# Mutations in a minibinder against an Actinomycetota RNA-directed DNA polymerase

The target is an RNA-directed DNA polymerase from Actinomycetota.

Target sequence: MAFAAGAFVAADVHRCYPSIGPDLVGRTLRRFGCERTDVQDVTAMLEALEEAGVPGLPIGPDPSAVLANAALAGADEVLRAAGVRHLRWVDDIWIFAAGRREAVAALRSLTSWVERQGLSLAPEKTRMLERPEEIAAVITDGRVSLATRRYHRRSDAHALPGVPGPHAVAPAEGGVGPDRRTPCAAGRIG

Starting binder sequence: MEEFEERFKEMTKSFEEMMKEFLELLREKNGGGSSDERIERFERVFKAFKKIFRKLMEYQYNN

Here is the predicted structure of the unmutated complex.
Amino acid sequence: MAFAAGAFVAADVHRCYPSIGPDLVGRTLRRFGCERTDVQDVTAMLEALEEAGVPGLPIGPDPSAVLANAALAGADEVLRAAGVRHLRWVDDIWIFAAGRREAVAALRSLTSWVERQGLSLAPEKTRMLERPEEIAAVITDGRVSLATRRYHRRSDAHALPGVPGPHAVAPAEGGVGPDRRTPCAAGRIG
Amino acid sequence: MEEFEERFKEMTKSFEEMMKEFLELLREKNGGGSSDERIERFERVFKAFKKIFRKLMEYQYNN
Repeated sequence: MAFAAGAFVAADVHRCYPSIGPDLVGRTLRRFGCERTDVQDVTAMLEALEEAGVPGLPIGPDPSAVLANAALAGADEVLRAAGVRHLRWVDDIWIFAAGRREAVAALRSLTSWVERQGLSLAPEKTRMLERPEEIAAVITDGRVSLATRRYHRRSDAHALPGVPGPHAVAPAEGGVGPDRRTPCAAGRIG
Repeated sequence: MEEFEERFKEMTKSFEEMMKEFLELLREKNGGGSSDERIERFERVFKAFKKIFRKLMEYQYNN
């Protein structure tokens, strides 16, 4: 059993790629230390597309996913600070909590952070499960689907030695598979 | 490992394709610019993208 949880939440960012505009991209790239002129060149292109009626990041191509993944990296820190385990595939987020109370609190923190970026979670797609067999079924089906995704994030205190800042301890757990680590995060919130 | 550089090459190729589509879309909506100006814009944005993308992927690969 890869993830032991008393409660599970599946959430996703509403209209993620079209909603990530030039301002969010610019702030994101500066947080990662990208040079100002490079940031300006990329954001100017996005601004031109927005003016031409194509807002945000185009859906489908790999570069859009890399930028979206970077823009949402702060979500990983929020969830780690909330003391839950999570998996994130860009805009799709799974939360594994000890119980309903912790799951609700983590979801509220995630919602708040996402809204501060100018984005929103899709409330009609949010699911909360508390029955063990339902959680296990979603994990089993989802692992097959998500194992082929290139932009996978995971919180696992045992798998991330040297992560600075205080993070809640996740349950002891073997890995689901290789995971992309988030930046050490105590100082950066999007 | 060579895996990072292979992924970076794949992302760079994908960005080139995306840029060609973007520039074509902008040309269709705004009329045409000179081909020299479009080439210069493509090259400038492409260079900026490669620097940015490498930094993001290196950060993610090393963390």

None of these binders has been made or assayed, so all structures and effects on binding are predictions.

## M to T at position 11, M to L at position 19 and F to L at position 49

This candidate is predicted to impair binding relative to the starting binder. In the binder's first helix, M11 lies against target D62 and V66, whereas the shorter threonine only grazes target P63; L19 keeps the contact with target M45. In the second helix, position 49 trades target P63 for V42. Reduced nonpolar coverage may explain the loss.

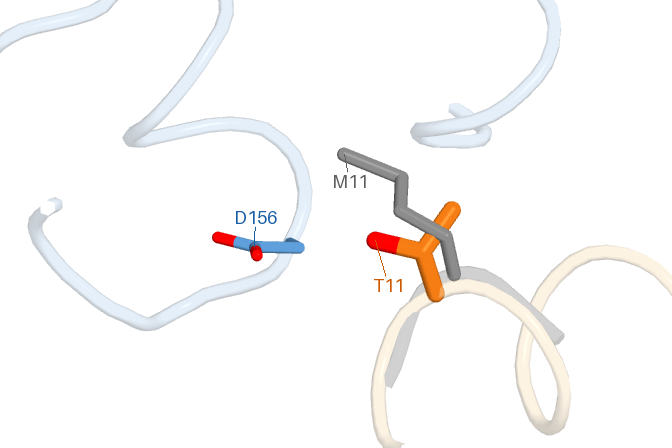
M to T at position 11 near target D156, with the old binder overlaid on the new pose (old side chain gray, new orange, target residues blue). In every panel, a dashed line is a polar contact in that particular model; the description keeps to bonds found in a majority of the models.

## F to L at position 49 and K to E at position 51

The pair is predicted to impair binding severely, and no reliable pose emerges. Binder K51, in the second helix, forms a salt bridge with target D38. Glutamate would replace that attraction with repulsion, while leucine removes the ring that meets target P63.

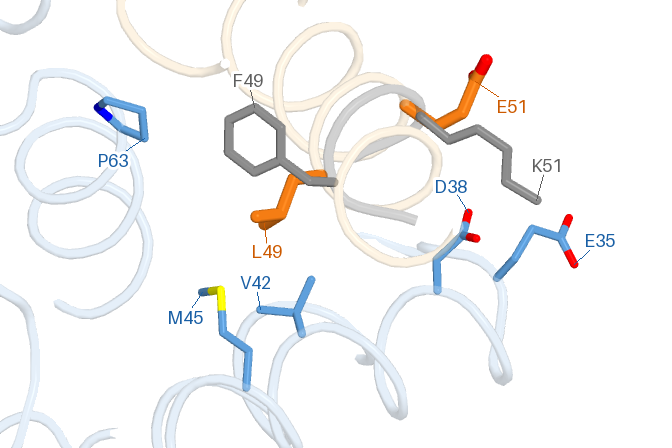
F to L at position 49 and K to E at position 51, with target E35, D38, V42, M45 and P63.

## F to D at position 22, F to L at position 49 and N to Q at position 63

Together, these mutations are predicted to impair binding. F22, in the binder's first helix, rests on target L49 and P58, a nonpolar surface poorly suited to aspartate, and D22 holds no lasting contact. Binder L49 again meets target V42, and the terminal Q63 loses a marginal contact with target R181. The pose moves, separating binder L26 from target A48 and L49.

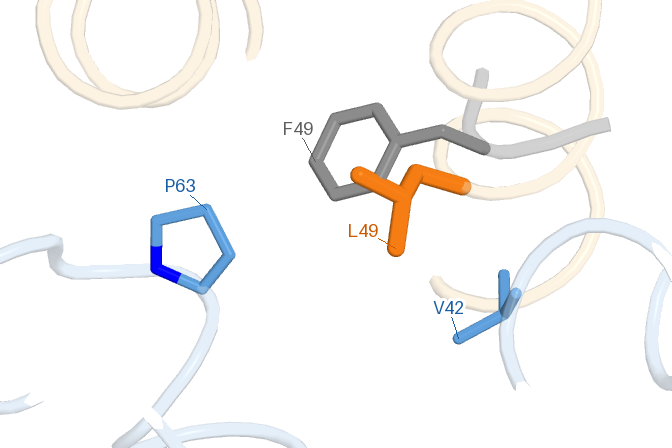
F to L at position 49, with target V42 and P63.

## K to E at position 29, I to P at position 52 and Q to Y at position 60

Predicted binding is greatly impaired, and the binder cannot be placed with confidence. Its I52 normally nestles among target L29, C34, D38 and V42, and proline probably disrupts both this packing and the second helix. The other mutations may contribute, since binder K29 touches target A52 and binder Q60 brushes target N69.

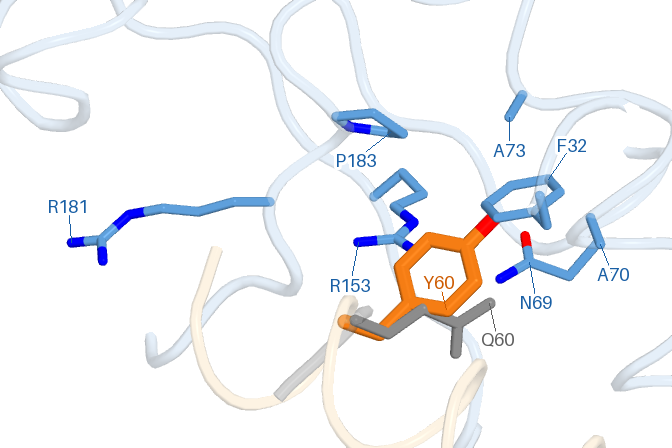
Q to Y at position 60, overlaid on the earlier design's pose, with target F32, N69, A70, R153 and R181 among the residues drawn.

## L to I at position 25 and F to P at position 49

This combination is also predicted to impair binding severely, leaving no dependable pose. Binder L25, in the first helix, only skims target L49 and V54, and isoleucine is a conservative replacement. Proline is the likelier cause, as it removes an aromatic contact and a backbone hydrogen-bond donor from the second helix.

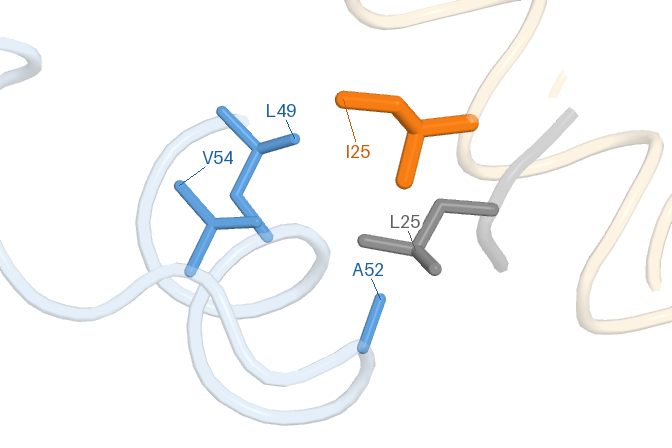
L to I at position 25, with target L49, A52 and V54.

## S to F at position 14 and K to L at position 55

The candidate is predicted to impair binding substantially. In the binder's first helix, F14 presses on target D62 and P63, which serine hardly reaches. In the second, K55 lies along target G33 and C34, but leucine makes only glancing contact with target F32 and C34. The pose changes, and the added aromatic surface apparently does not offset what is lost.

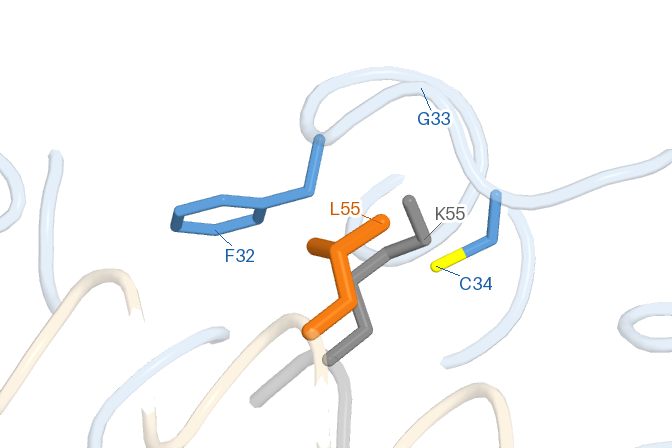
K to L at position 55, with target F32, G33 and C34.

## Y to W at position 59 and N to Q at position 63

These mutations are predicted to improve binding, and both enter the running best. Near the end of the binder's second helix, Y59 packs against target F32 alone. In the adjusted pose, the broader tryptophan ring also covers target N69, A70 and A73. Binder Q63 has no persistent contact, so tryptophan is the more plausible source of the gain, although it is not tried separately.

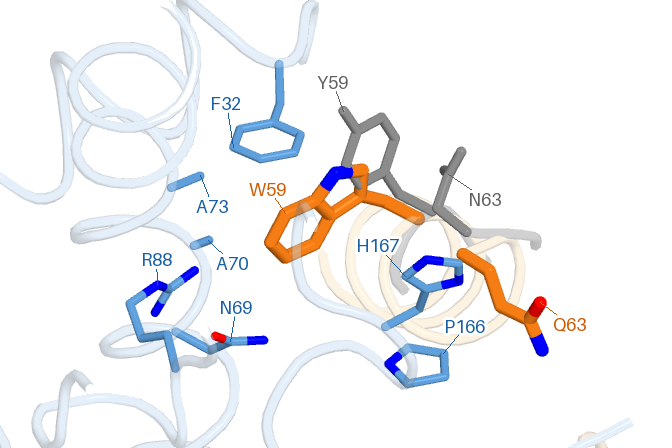
Y to W at position 59 and N to Q at position 63, with the old binder overlaid on the new pose and target residues including F32, N69, A70 and A73.

## S to E at position 14, M to A at position 18 and E to V at position 21

Changing these first-helix residues is predicted to improve binding further, and all three mutations are carried forward. Where serine meets only target P63, binder E14 spans target P61, D62 and P63 and hydrogen-bonds to the D62 backbone, despite the nearby negative charge.

As the binder repositions, the small A18 meets target I59 and V163 in place of methionine's contact with P61. Binder V21 reaches target L160 and V163, nonpolar loop residues that glutamate leaves unengaged. The individual contributions cannot be separated.

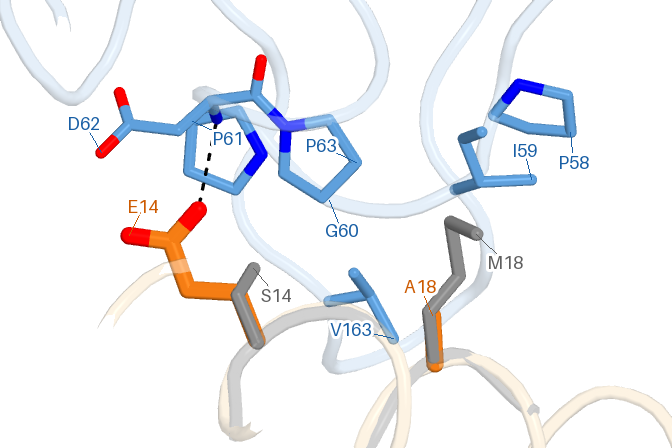
S to E at position 14 and M to A at position 18, with the old binder overlaid on the new pose and target P58 to P63 and V163.

## A to G at position 48 and Q to N at position 60

Relative to the new running best, this candidate is predicted to impair binding. Binder N60 preserves the hydrogen bond that Q60 now makes with target N69. Glycine, however, gives up most of alanine's contact with target D38 and may loosen the second helix. The pose also slips, taking binder A18 and V21 away from target V163.

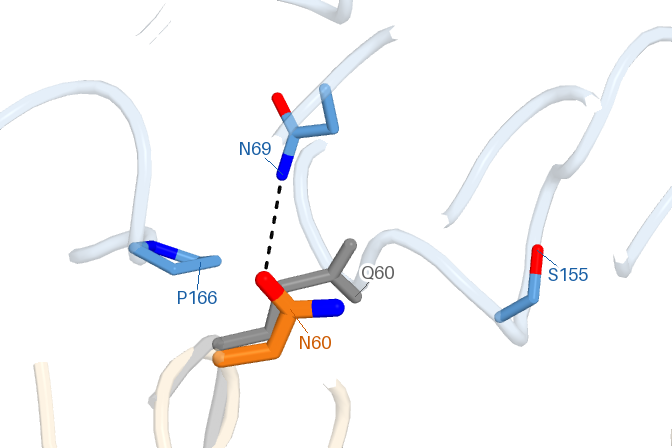
Q to N at position 60, with the old binder overlaid on the new pose and target N69, S155 and P166.

## K to L at position 29 and V to R at position 45

The mutations are predicted to impair binding sharply. At the end of the binder's first helix, L29 loses lysine's contact with target A52. In the second, R45 retains valine's contacts with target D41 and M45 and adds A44, but forms no salt bridge. Its bulk may drive the accompanying displacement, which pulls binder E14 off target D62 and P63.

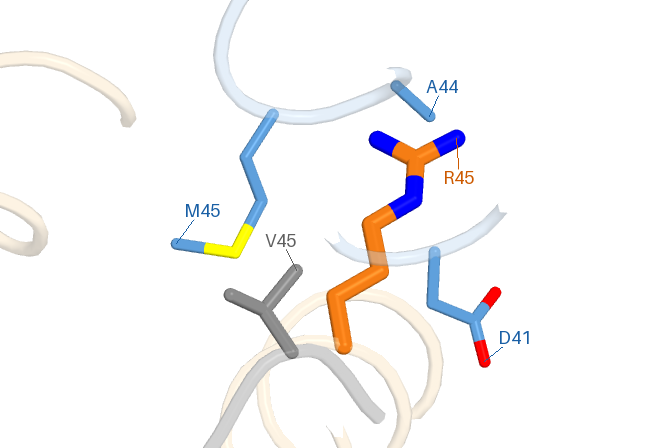
V to R at position 45, with target D41, A44 and M45.

## E to L at position 14 and F to D at position 49

Binding is predicted to be severely impaired, with no trustworthy pose. Leucine cannot reproduce the side-chain hydrogen bond from binder E14 to the target D62 backbone. Aspartate puts a charge where binder F49 meets the nonpolar target P63, which is probably costly.

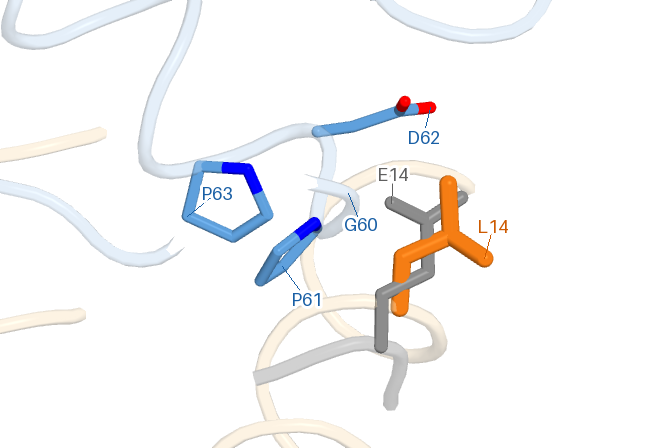
E to L at position 14, with target G60, P61, D62 and P63.

## E to K at position 14 and F to Y at position 53

This pair is predicted to impair binding considerably. Binder K14 gains a salt bridge with target D62 but forfeits glutamate's packing and backbone hydrogen bond. In the binder's second helix, F53 sits on target P63, V66 and L67; tyrosine loses L67 as the pose changes, perhaps because its hydroxyl suits this hydrophobic patch poorly. Complementary charge alone does not secure a gain.

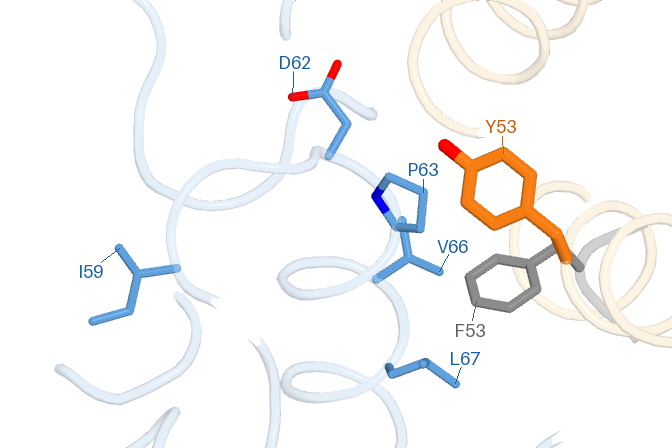
F to Y at position 53, with target I59, D62, P63, V66 and L67.

## E to Y at position 14 and F to V at position 53

Here too, the mutations are predicted to impair binding heavily. Binder Y14 still covers target P61 to P63, but without the hydrogen bond. Binder V53 scarcely reaches target V66, probably leaving a gap where the ring sat. In the altered pose, binder F22 also leaves target M45 and A48.

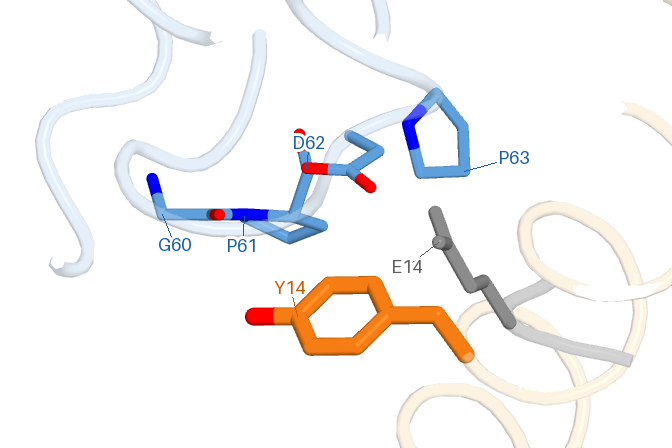
E to Y at position 14, with target G60, P61, D62 and P63.

## M to T at position 11 and F to L at position 15

The candidate is predicted to improve binding and becomes the running best. In the binder's first helix, T11 keeps target D62 and P63 but releases V66, while L15 keeps target I59 and exchanges M45 for P63. Binder F49 moves from target P63 onto V42, M45 and I59, suggesting that the smaller side chains make room for its ring. T11 also appears in the unsuccessful first candidate, so its value may depend on its neighbors.

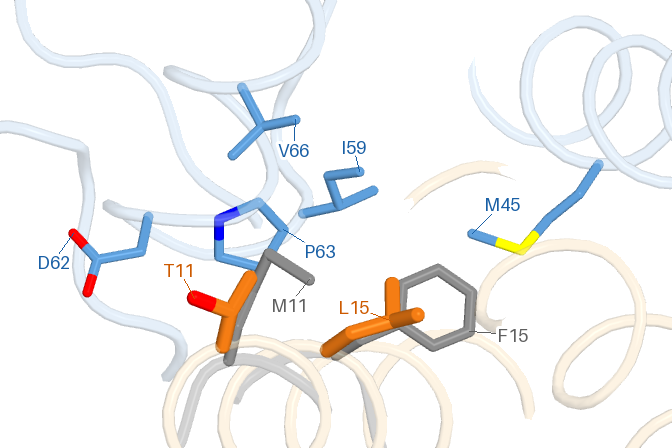
M to T at position 11 and F to L at position 15, with target M45, I59, D62, P63 and V66.

## R to A at position 7 and F to L at position 49

These changes are predicted to impair binding. Alanine removes the salt bridge between R7, early in the binder's first helix, and target D62. Leucine at binder position 49 reaches target V42 but, unlike phenylalanine, misses M45 and I59. The pose shifts, and either loss could be responsible.

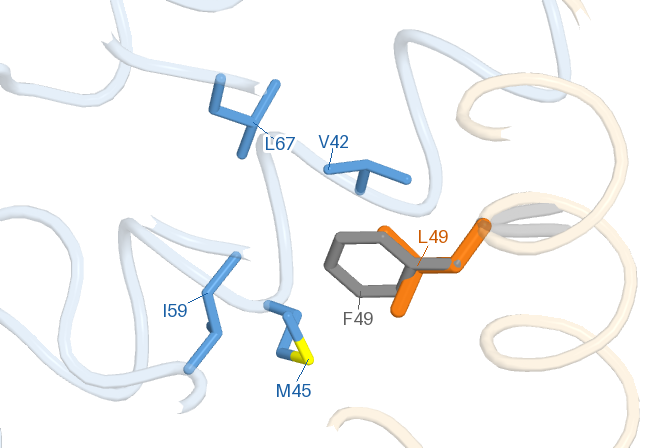
F to L at position 49, with target V42, M45, I59 and L67.

## G to P at position 31 and F to M at position 42

Predicted binding is essentially unchanged, and neither mutation is kept. Binder positions 31, in the connecting loop, and 42, in the second helix, make no sustained target contact before or after, which fits the neutral result.

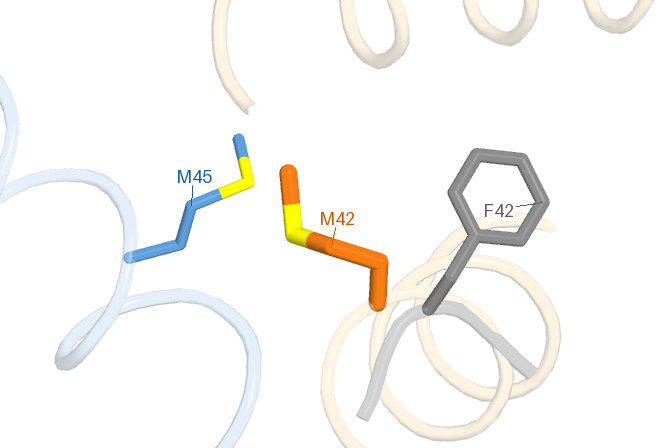
F to M at position 42, with target M45.

## The final design and the target's preferences

The best design overall combines the retained mutations at positions 11, 14, 15, 18, 21, 59 and 63. It is predicted to improve binding greatly over the start, with a confidently modelled interface.

Final binder sequence: MEEFEERFKETTKELEEAMKVFLELLREKNGGGSSDERIERFERVFKAFKKIFRKLMEWQYNQ

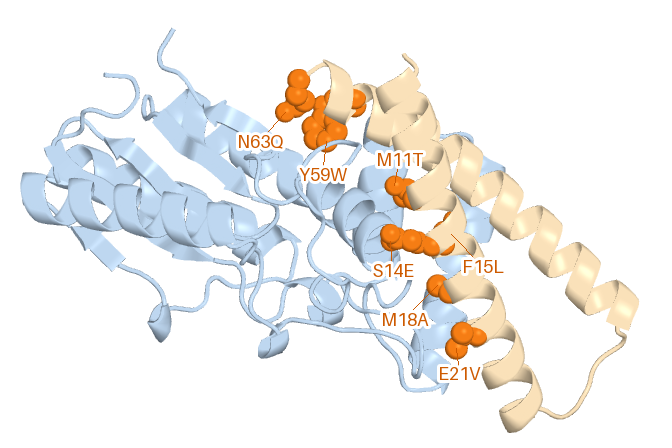
The final complex, with the target pale blue, the binder pale orange and side chains that differ from the start as orange spheres.

The predictions favor a hydrophobic binder face, with phenylalanine at position 22 against target M45, A48 and L49, at 49 against V42, M45 and I59, and at 53 against P63, V66 and L67. Binder I52 and L56 supply aliphatic packing around target L29, and W59 offers a broad ring to target F32, N69, A70 and A73. On the first helix, compact residues are favored: T11, L15, A18 and V21 follow the target's surface from P63 and I59 to L160 and V163.

The favored polar contacts pair binder R7 with target D62, R44 with D41, and K51 with E35 and D38. Binder E14, K29 and Q60 hydrogen-bond to the target's D62 backbone, A52 backbone and N69, respectively.

Because mutations are always combined, the cautions are inferences. The predictions disfavor proline or glycine in the contacting part of the second helix, acidic residues on the hydrophobic face or opposite target D38, a bulky charged residue at binder position 45, and replacement of the binder's E14, F49 or F53.